# Side-chain swaps in a minibinder against a MarR family regulator

The starting design is a 77-residue minibinder that rests its first and third helices on a largely helical surface of its target, a MarR family transcriptional regulator from Actinomycetota.

Target sequence: MRNEPEPNWLDDEEMDAWIQVAILLSRLPHALDAQLLRDAQLTHFEYEVLASLSEAPDRTLRMSTLAELANGSLSRLSHVVTRLEKREWVQRRPCPEDGRYTNASLTGAGWDKVVETAPGYAANVRELVVDRLSRAQLRQLAAIGRRINGIPPGSRQPTAYRSSTTPDSKARD

Starting design: SETIFDRLEKLKESLVRELEETKPKTAKEVIAIVEPFLEKLEELTANEGADGETVLDRGQFFAGQMLFIFVNRVEKQ

Co-folded model of the target and the binder:
């Protein structure tokens, strides 16, 4: 007899559900990168940075806020932003309210890149996920996602994730 | 041409194939199959910058899931 209690292992039904989640987490990042690299010469992470900026007030976010896309890694984000700056799509500037912090802003060329790229990205999301589901399944997926993420019904998504697929909702600003 | 992201997918496929073909019976056997994948992942991502960090994160997560799934199977038996 072991000195410790056994873990509360998953039963067959619980494991089947978890495996489907794990497969999505494994396959979707690659499929999203593949389309964007082919059609726009962007990784998915680069596109998420551009899209998040496009939805932000004044197309500007603090670097620490953007780092949420990288699990809080400012180092990883900074390397990516440097690549986007070299393409003149993003600029970094000191935060006007506290110069110790840095903001990232989307340029006019960066905005044009998002507008150009978004339709192909949306089509890929449809092919990978949305068009494979009934309307009822799609609503359930959203409800399941919110419950797992701890997001109350009717709440807004975190700023970094709101616009990755639909920049048009903020483009009118 | 083949990207670092494509190379990761090939490593993942190889790990899954090894686990399914070997049919490990103990947690130690599962770990022994997963460890070489982690070594290859470190080699693949060395000196690859931000894309290397992304691939390392994804590969480590995948290895963790394979370990969890297969250990859960053998320990529940």
């Amino acid at each position: 007899m072991r000195n410790e209690p056994e873990p509360n292992w998953l039963d067959d039904e619980e494991m089947d559900a978890w495996i489907q989640v794990a497969i999505l987490l494994s396959r979707l990042p690659h499929a999203l990168d593949a389309q964007l690299l082919r059609d726009a010469q962007l990784t998915h992470f680069e596109y998420e940075v551009l899209a998040s900026l496009s939805e932000a007030p004044d197309r500007t976010l603090r670097m620490s806020t953007l780092a949420e896309l990288a699990n809080g890694s400012l180092s990883r984000l900074s390397h990516v932003v440097t690549r986007l700056e070299k393409r003149e799509w993003v600029q970094r500037r000191p935060c006007p309210e506290d110069g110790r912090y840095t903001n990232a802003s989307l340029t006019g060329a960066g905005w044009d890149k998002v507008v150009e790229t978004a339709p192909g990205y949306a089509a890929n999301v449809r092919e990978l996920v949305v068009d494979r589901l009934s309307r009822a399944q799609l609503r359930q997926l959203a409800a399941i996602g919110r419950r797992i993420n701890g997001i109350p019904p009717g709440s807004r998504q975190p700023t970094a994730y709101r616009s990755s697929t639909t920049p048009d909702s903020k483009a009118r600003d | 041409s083949e990207t670092i992201f494509d190379r990761l997918e090939k490593l993942k496929e190889s790990l899954v194939r090894e686990l399914e073909e070997t049919k490990p019976k103990t947690a130690k056997e599962v770990i022994a199959i997963v460890e070489p994948f982690l070594e290859k992942l470190e080699e693949l991502t060395a000196n690859e910058g931000a894309d290397g960090e992304t691939v390392l994160d994804r590969g480590q997560f995948f290895a963790g899931q394979m370990l969890f799934i297969f250990v859960n199977r053998v320990e529940k038996q």

Binder helix 1 meets target Ser26, His30, Leu37 and Thr43. Helix 3 runs from a basic patch on the target (Arg76, His79, Arg83), past Asp33, to a hydrophobic patch (Trp9, Leu10, Met15, Trp18).

All structures and effects on binding described here come from computation, not experiment. Each step makes two swaps in the working design, the best binder so far, and is compared with it.

## The middle of helix 3 and its neighbors on helix 1

Step 1 swaps Glu53 to His and Gln65 to Arg. Glu53 only grazes target Arg76 and His79, while Gln65 lies against target Trp18 and hydrogen-bonds to it. Predicted affinity falls sharply, and the variant cannot be placed reliably. Arginine may be too long for position 65, although either swap could be responsible.

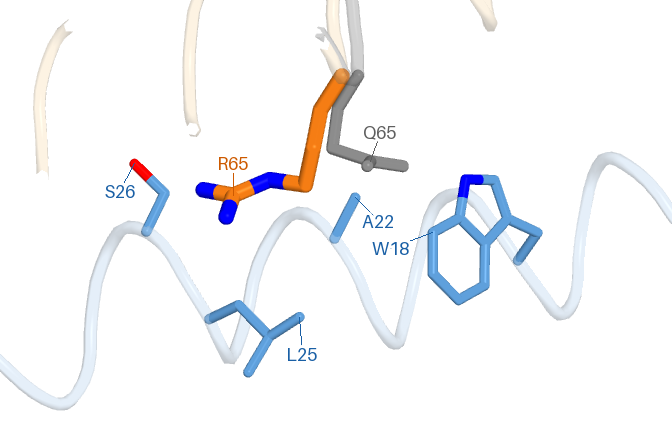
Gln65 to Arg, with the old side chain in gray, the new one in orange, and target Trp18, Ala22, Leu25 and Ser26 in blue. Only one of the repeated predictions is pictured each time, with dashes for its possible hydrogen bonds; the discussion ignores those that don't recur across predictions.

Step 2 changes Phe5 to Tyr and Arg58 to Gln. Phe5 rests on target Leu37 and Thr43; Arg58 lies against target Pro29 and forms a salt bridge with Asp33. Computed binding goes down, with no dependable model of the complex. Neutral glutamine cannot keep the salt bridge, a plausible cost.

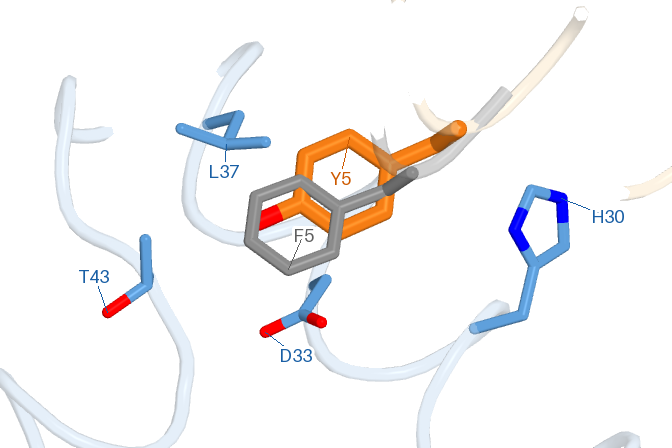
Phe5 to Tyr, beside target His30, Asp33, Leu37 and Thr43.

Step 3 pairs Phe5 to Leu, at target Leu37 and Thr43, with Glu9 to Gln, at target His30. Predicted binding is weaker. Leu5 touches target Asp33 instead, Gln9 hardly reaches His30, and binder Lys12 loses its hydrogen bond to the backbone of target Ser26. Helix 1 appears less firmly seated.

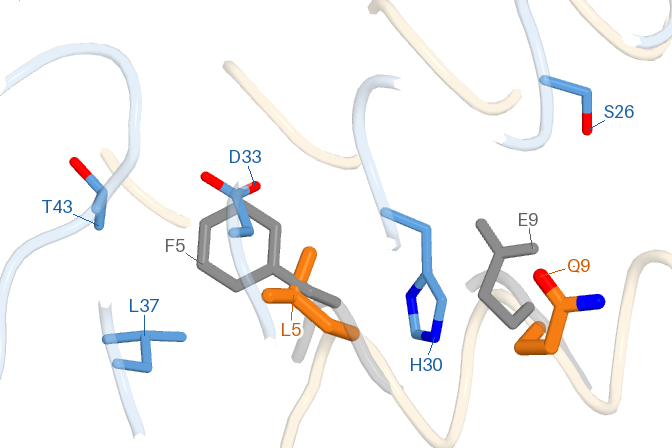
Phe5 to Leu and Glu9 to Gln, with target Ser26, His30, Asp33, Leu37 and Thr43.

## The ends of helix 3 and the face of helix 1

Step 4 swaps Ala50 to Asp and Asn72 to Gln. Ala50 touches target His79; Asn72 contacts target Trp9 and Met15 and hydrogen-bonds to the Leu10 backbone. The pair is expected to reduce affinity. Yet Asp50 adds a hydrogen bond to His79 and a salt bridge to target Arg83, and Gln72 keeps the asparagine's contacts. Binder Ile69 parts from Met15, but the contacts do not clearly explain the decline.

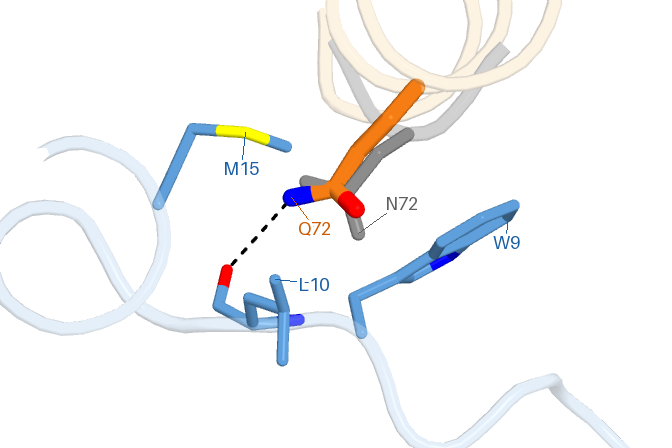
Asn72 to Gln, beside target Trp9, Leu10 and Met15.

Step 5 combines Phe5 to Met with Lys12 to Arg, replacing the ring on target Leu37 and Thr43 and a lysine that hydrogen-bonds to both backbone and side chain of target Ser26. Predicted affinity falls. Met5 only skims target His30 and Asp33, Arg12 keeps just the backbone bond, and binder Glu9 leaves His30. A flexible chain seems a poor substitute for the broad aromatic ring.

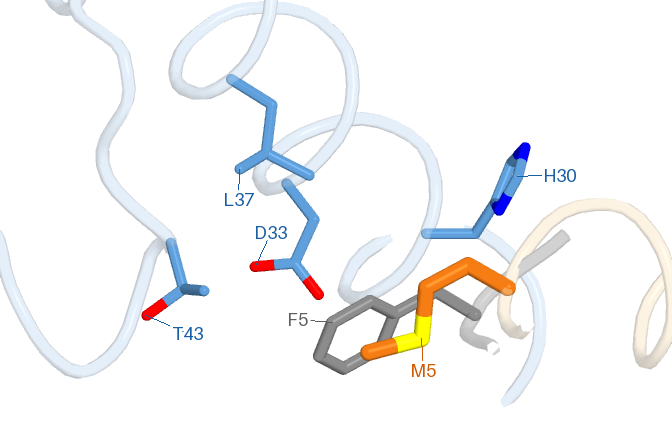
Phe5 to Met, with target His30, Asp33, Leu37 and Thr43.

Step 6 changes Lys12 to Asn and Asn72 to Leu, where the old residues hydrogen-bond to target Ser26 and Leu10, respectively. Computed binding goes down steeply, leaving the binder's position uncertain. Leucine's side chain cannot donate a hydrogen bond, and asparagine may be too short to reach Ser26.

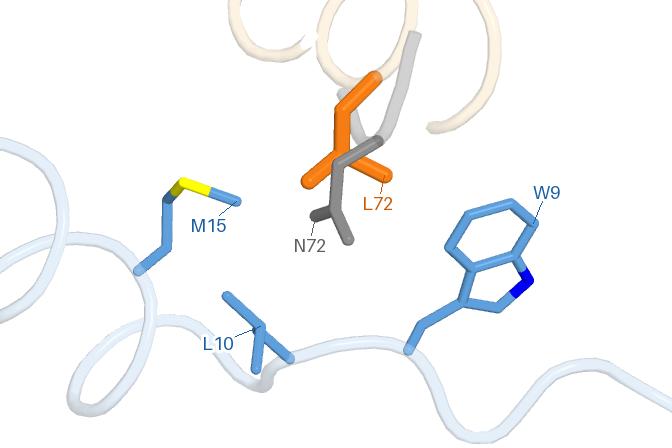
Asn72 to Leu, near target Trp9, Leu10 and Met15.

## Around target Pro29 and Asp33

Step 7 swaps Arg58 to Asn and Phe61 to Met. Arg58 spans target Pro29 and Asp33, and Phe61 leans on target Leu25. Predicted binding is much weaker, and no reliable complex emerges. Removing a salt bridge and an aromatic ring together probably undermines the center of the interface.

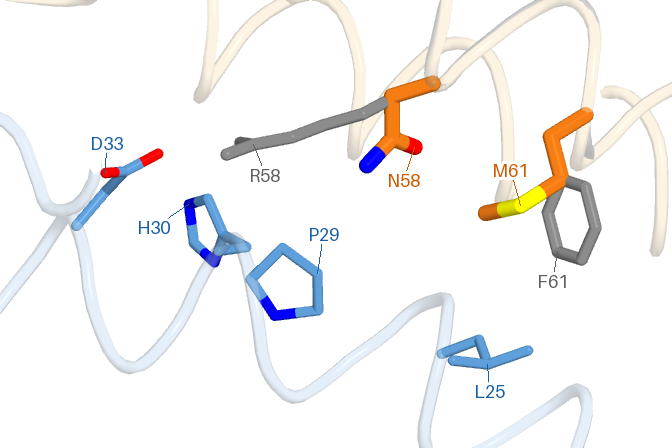
Arg58 to Asn and Phe61 to Met, laid onto the working design's pose, with target Leu25, Pro29, His30 and Asp33.

Step 8 pairs Phe5 to Gly, at target Leu37 and Thr43, with Arg58 to Tyr, at the salt bridge to target Asp33. Predicted affinity falls a long way. No trustworthy pose is available, but glycine offers no side chain to bury and tyrosine no positive charge, so both may contribute.

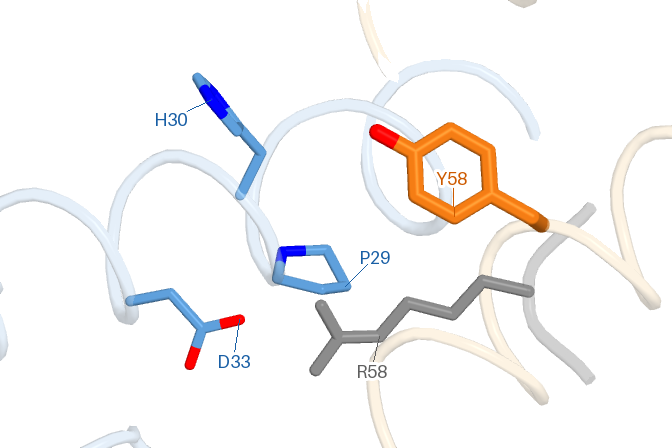
Arg58 to Tyr, laid onto the working design's pose, beside target Pro29, His30 and Asp33.

Step 9 changes Asp6 to Glu and Arg58 to Glu. Asp6 hydrogen-bonds to target His30, while Arg58 pairs with target Asp33. These swaps are expected to reduce affinity greatly, and the binding geometry is unresolved. The charge reversal likely turns attraction to Asp33 into repulsion.

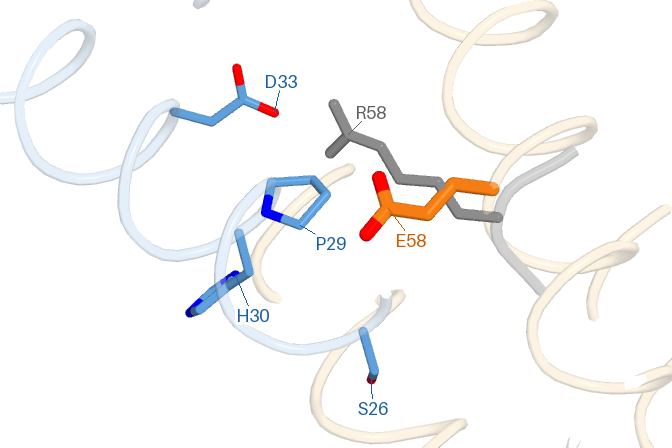
Arg58 to Glu, with target Ser26, Pro29, His30 and Asp33.

## Around target Trp9 and Trp18

Step 10 swaps Glu9 to Tyr and Gln65 to Trp, replacing residues that touch target His30 and Trp18, respectively. Computed binding goes down markedly, and the model settles on no clear placement. The bulky rings may crowd the interface, consistent with the suspected lack of room for Arg65.

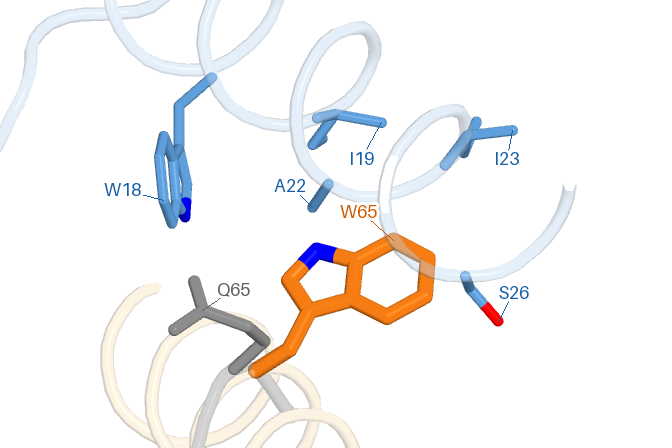
Gln65 to Trp, among target Trp18, Ile19, Ala22, Ile23 and Ser26.

Step 11 combines Phe68 to Tyr with Glu75 to Arg. Phe68 nestles among target Leu10, Met15 and Trp18, and Glu75 lies against target Trp9. Predicted binding is far weaker. The new contacts cannot be read with confidence; burying a hydroxyl among nonpolar groups could be costly, though Arg75 may share the blame.

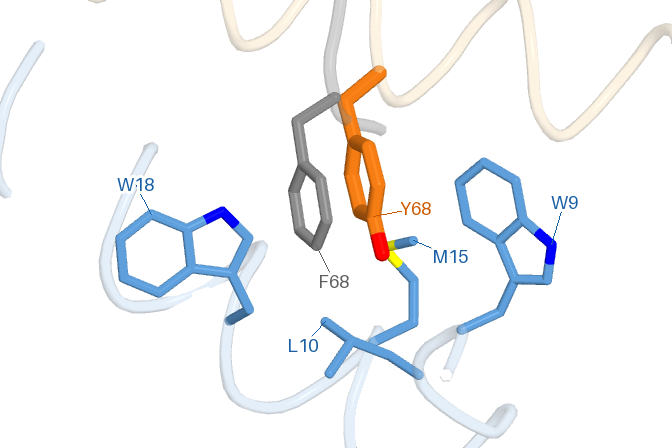
Phe68 to Tyr, with target Trp9, Leu10, Met15 and Trp18.

Step 12, still made on the starting sequence, changes Gln65 to Ser and Asn72 to Gln. The old residues hydrogen-bond to target Trp18 and the Leu10 backbone, respectively. Predicted affinity rises, and this variant becomes the working design.

Ser65 gives up Trp18 and just brushes target Ala22. Gln72 retains target Trp9, Leu10 and Met15, while binder Lys76 gains a hydrogen bond to the Leu10 backbone and binder Ile69 loses Met15. A smaller residue at 65 may let the helix settle more comfortably. Gln72 also appears in the unfavorable step 4, so its own contribution is uncertain.

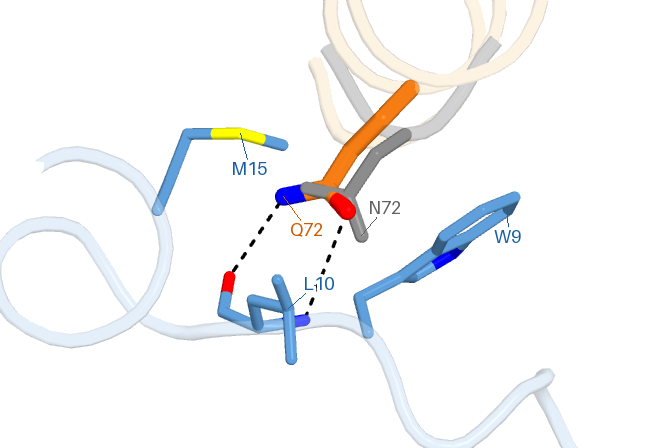
Asn72 to Gln, alongside target Trp9, Leu10 and Met15.

## The basic patch and its surroundings

Step 13 swaps Ala50 to Pro and Thr54 to Asp. Ala50 contacts target His79, and Thr54 hydrogen-bonds to target Arg76. Computed binding goes up, and both swaps are kept. Pro50 reaches target Val80 as well as His79, while Asp54 lies against Arg76 in a salt bridge, despite the like charge of target Asp33 nearby. Proline is often tolerated at the start of a helix, and its added nonpolar contact and the new charge pair may both help.

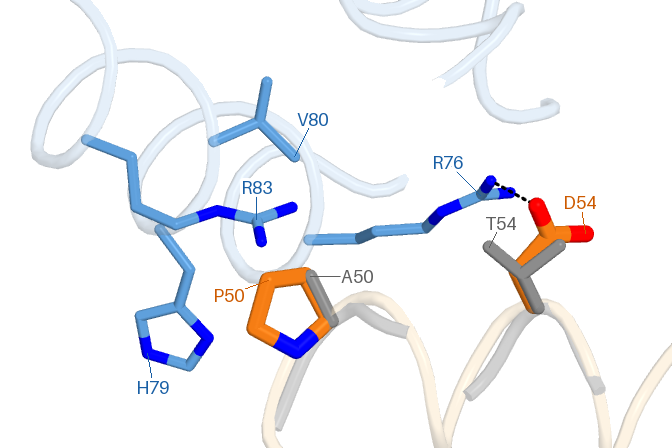
Ala50 to Pro and Thr54 to Asp, with target Arg76, His79, Val80 and Arg83.

Step 14 changes Asp51 to Glu and Ser65 to Ala. Asp51 forms a salt bridge with target Arg83, and Ser65 scarcely meets target Ala22. The pair is expected to enhance affinity and joins the working design. The longer Glu51 keeps the bridge and reaches target Thr43, although it also approaches the negative charge of target Glu46. Ala65 still only grazes Ala22. The gain could reflect glutamate's reach, alanine's preference for helices, or both.

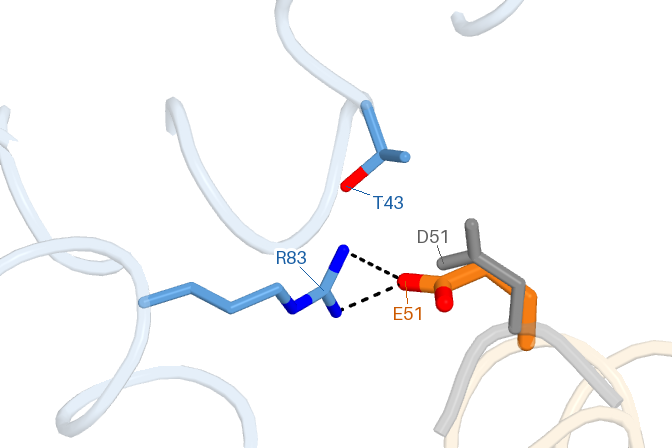
Asp51 to Glu, beside target Thr43 and Arg83.

Step 15 pairs Phe5 to Thr with Asp57 to Ser. Phe5 now covers target Asp33, Leu37 and Thr43, whereas Asp57, originally salt-bridged to target Arg76, makes only marginal contact with it. Predicted affinity falls steeply, with no credible pose. Loss of the ring seems the likelier cause, since every variant lacking it fares worse.

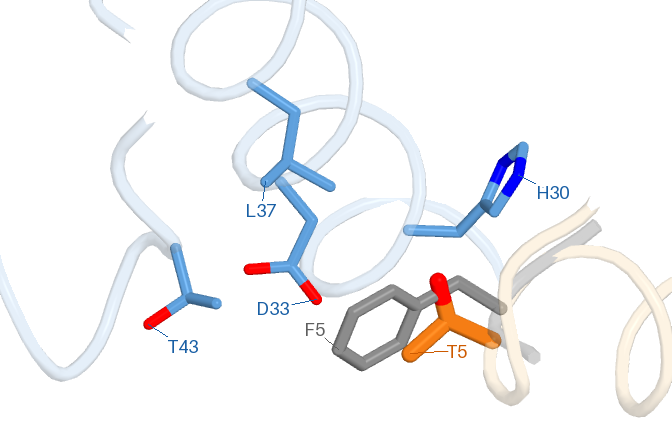
Phe5 to Thr, near target His30, Asp33, Leu37 and Thr43.

Step 16 swaps Pro50 to Gln and Ala65 to Val. Pro50 sits on target His79 and Val80, and Ala65 lightly touches target Ala22. Predicted binding is much weaker. Gln50 contacts target Arg76 instead, Val65 presses on Ala22, and binder Phe5 and Glu51 both lose target Thr43, with Glu51 also moving away from target Glu46. This suggests a shifted binder, perhaps lifted by the branched valine or loosened without the proline.

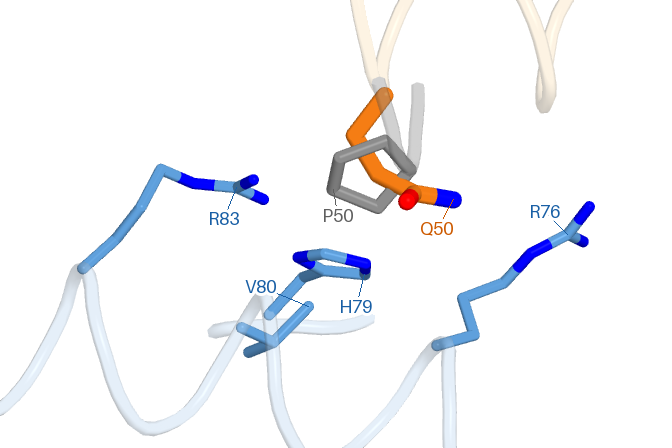
Pro50 to Gln, with target Arg76, His79, Val80 and Arg83.

## The whole interface

The best design comes from step 14. Relative to the start it carries Ala50 to Pro, Asp51 to Glu, Thr54 to Asp, Gln65 to Ala and Asn72 to Gln. Its predicted binding is far stronger than the starting design's, and its interface is modelled with confidence.

Final design: SETIFDRLEKLKESLVRELEETKPKTAKEVIAIVEPFLEKLEELTANEGPEGEDVLDRGQFFAGAMLFIFVQRVEKQ

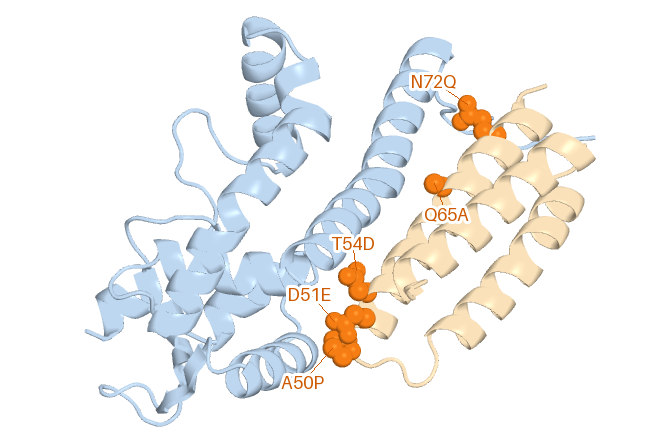
The final complex, with the target in pale blue, the binder in pale orange, and side chains that differ from the start as orange spheres.

Because the swaps come in pairs, preferences at single positions are inferences. On binder helix 1, the predictions favor keeping Phe5 against target Leu37 and Thr43, and Lys12 as a hydrogen-bond donor to target Ser26. On helix 3, they favor positively charged Arg58 opposite target Asp33, nonpolar rings at 61 and 68 around target Trp18, and an amide at 72 that can bond to the target's Leu10 backbone. Facing the basic patch, they favor proline at 50 and acidic residues at 51 and 54, paired with target Arg83 and Arg76. Position 65 does best with a small side chain, alanine or serine.

The predictions disfavor variants that replace Phe5 or Arg58, add a hydroxyl at 68, remove the donor at 72, or put a bulky or branched residue at 65. Extra polar contacts, such as those of Asp50, do not by themselves ensure stronger computed binding.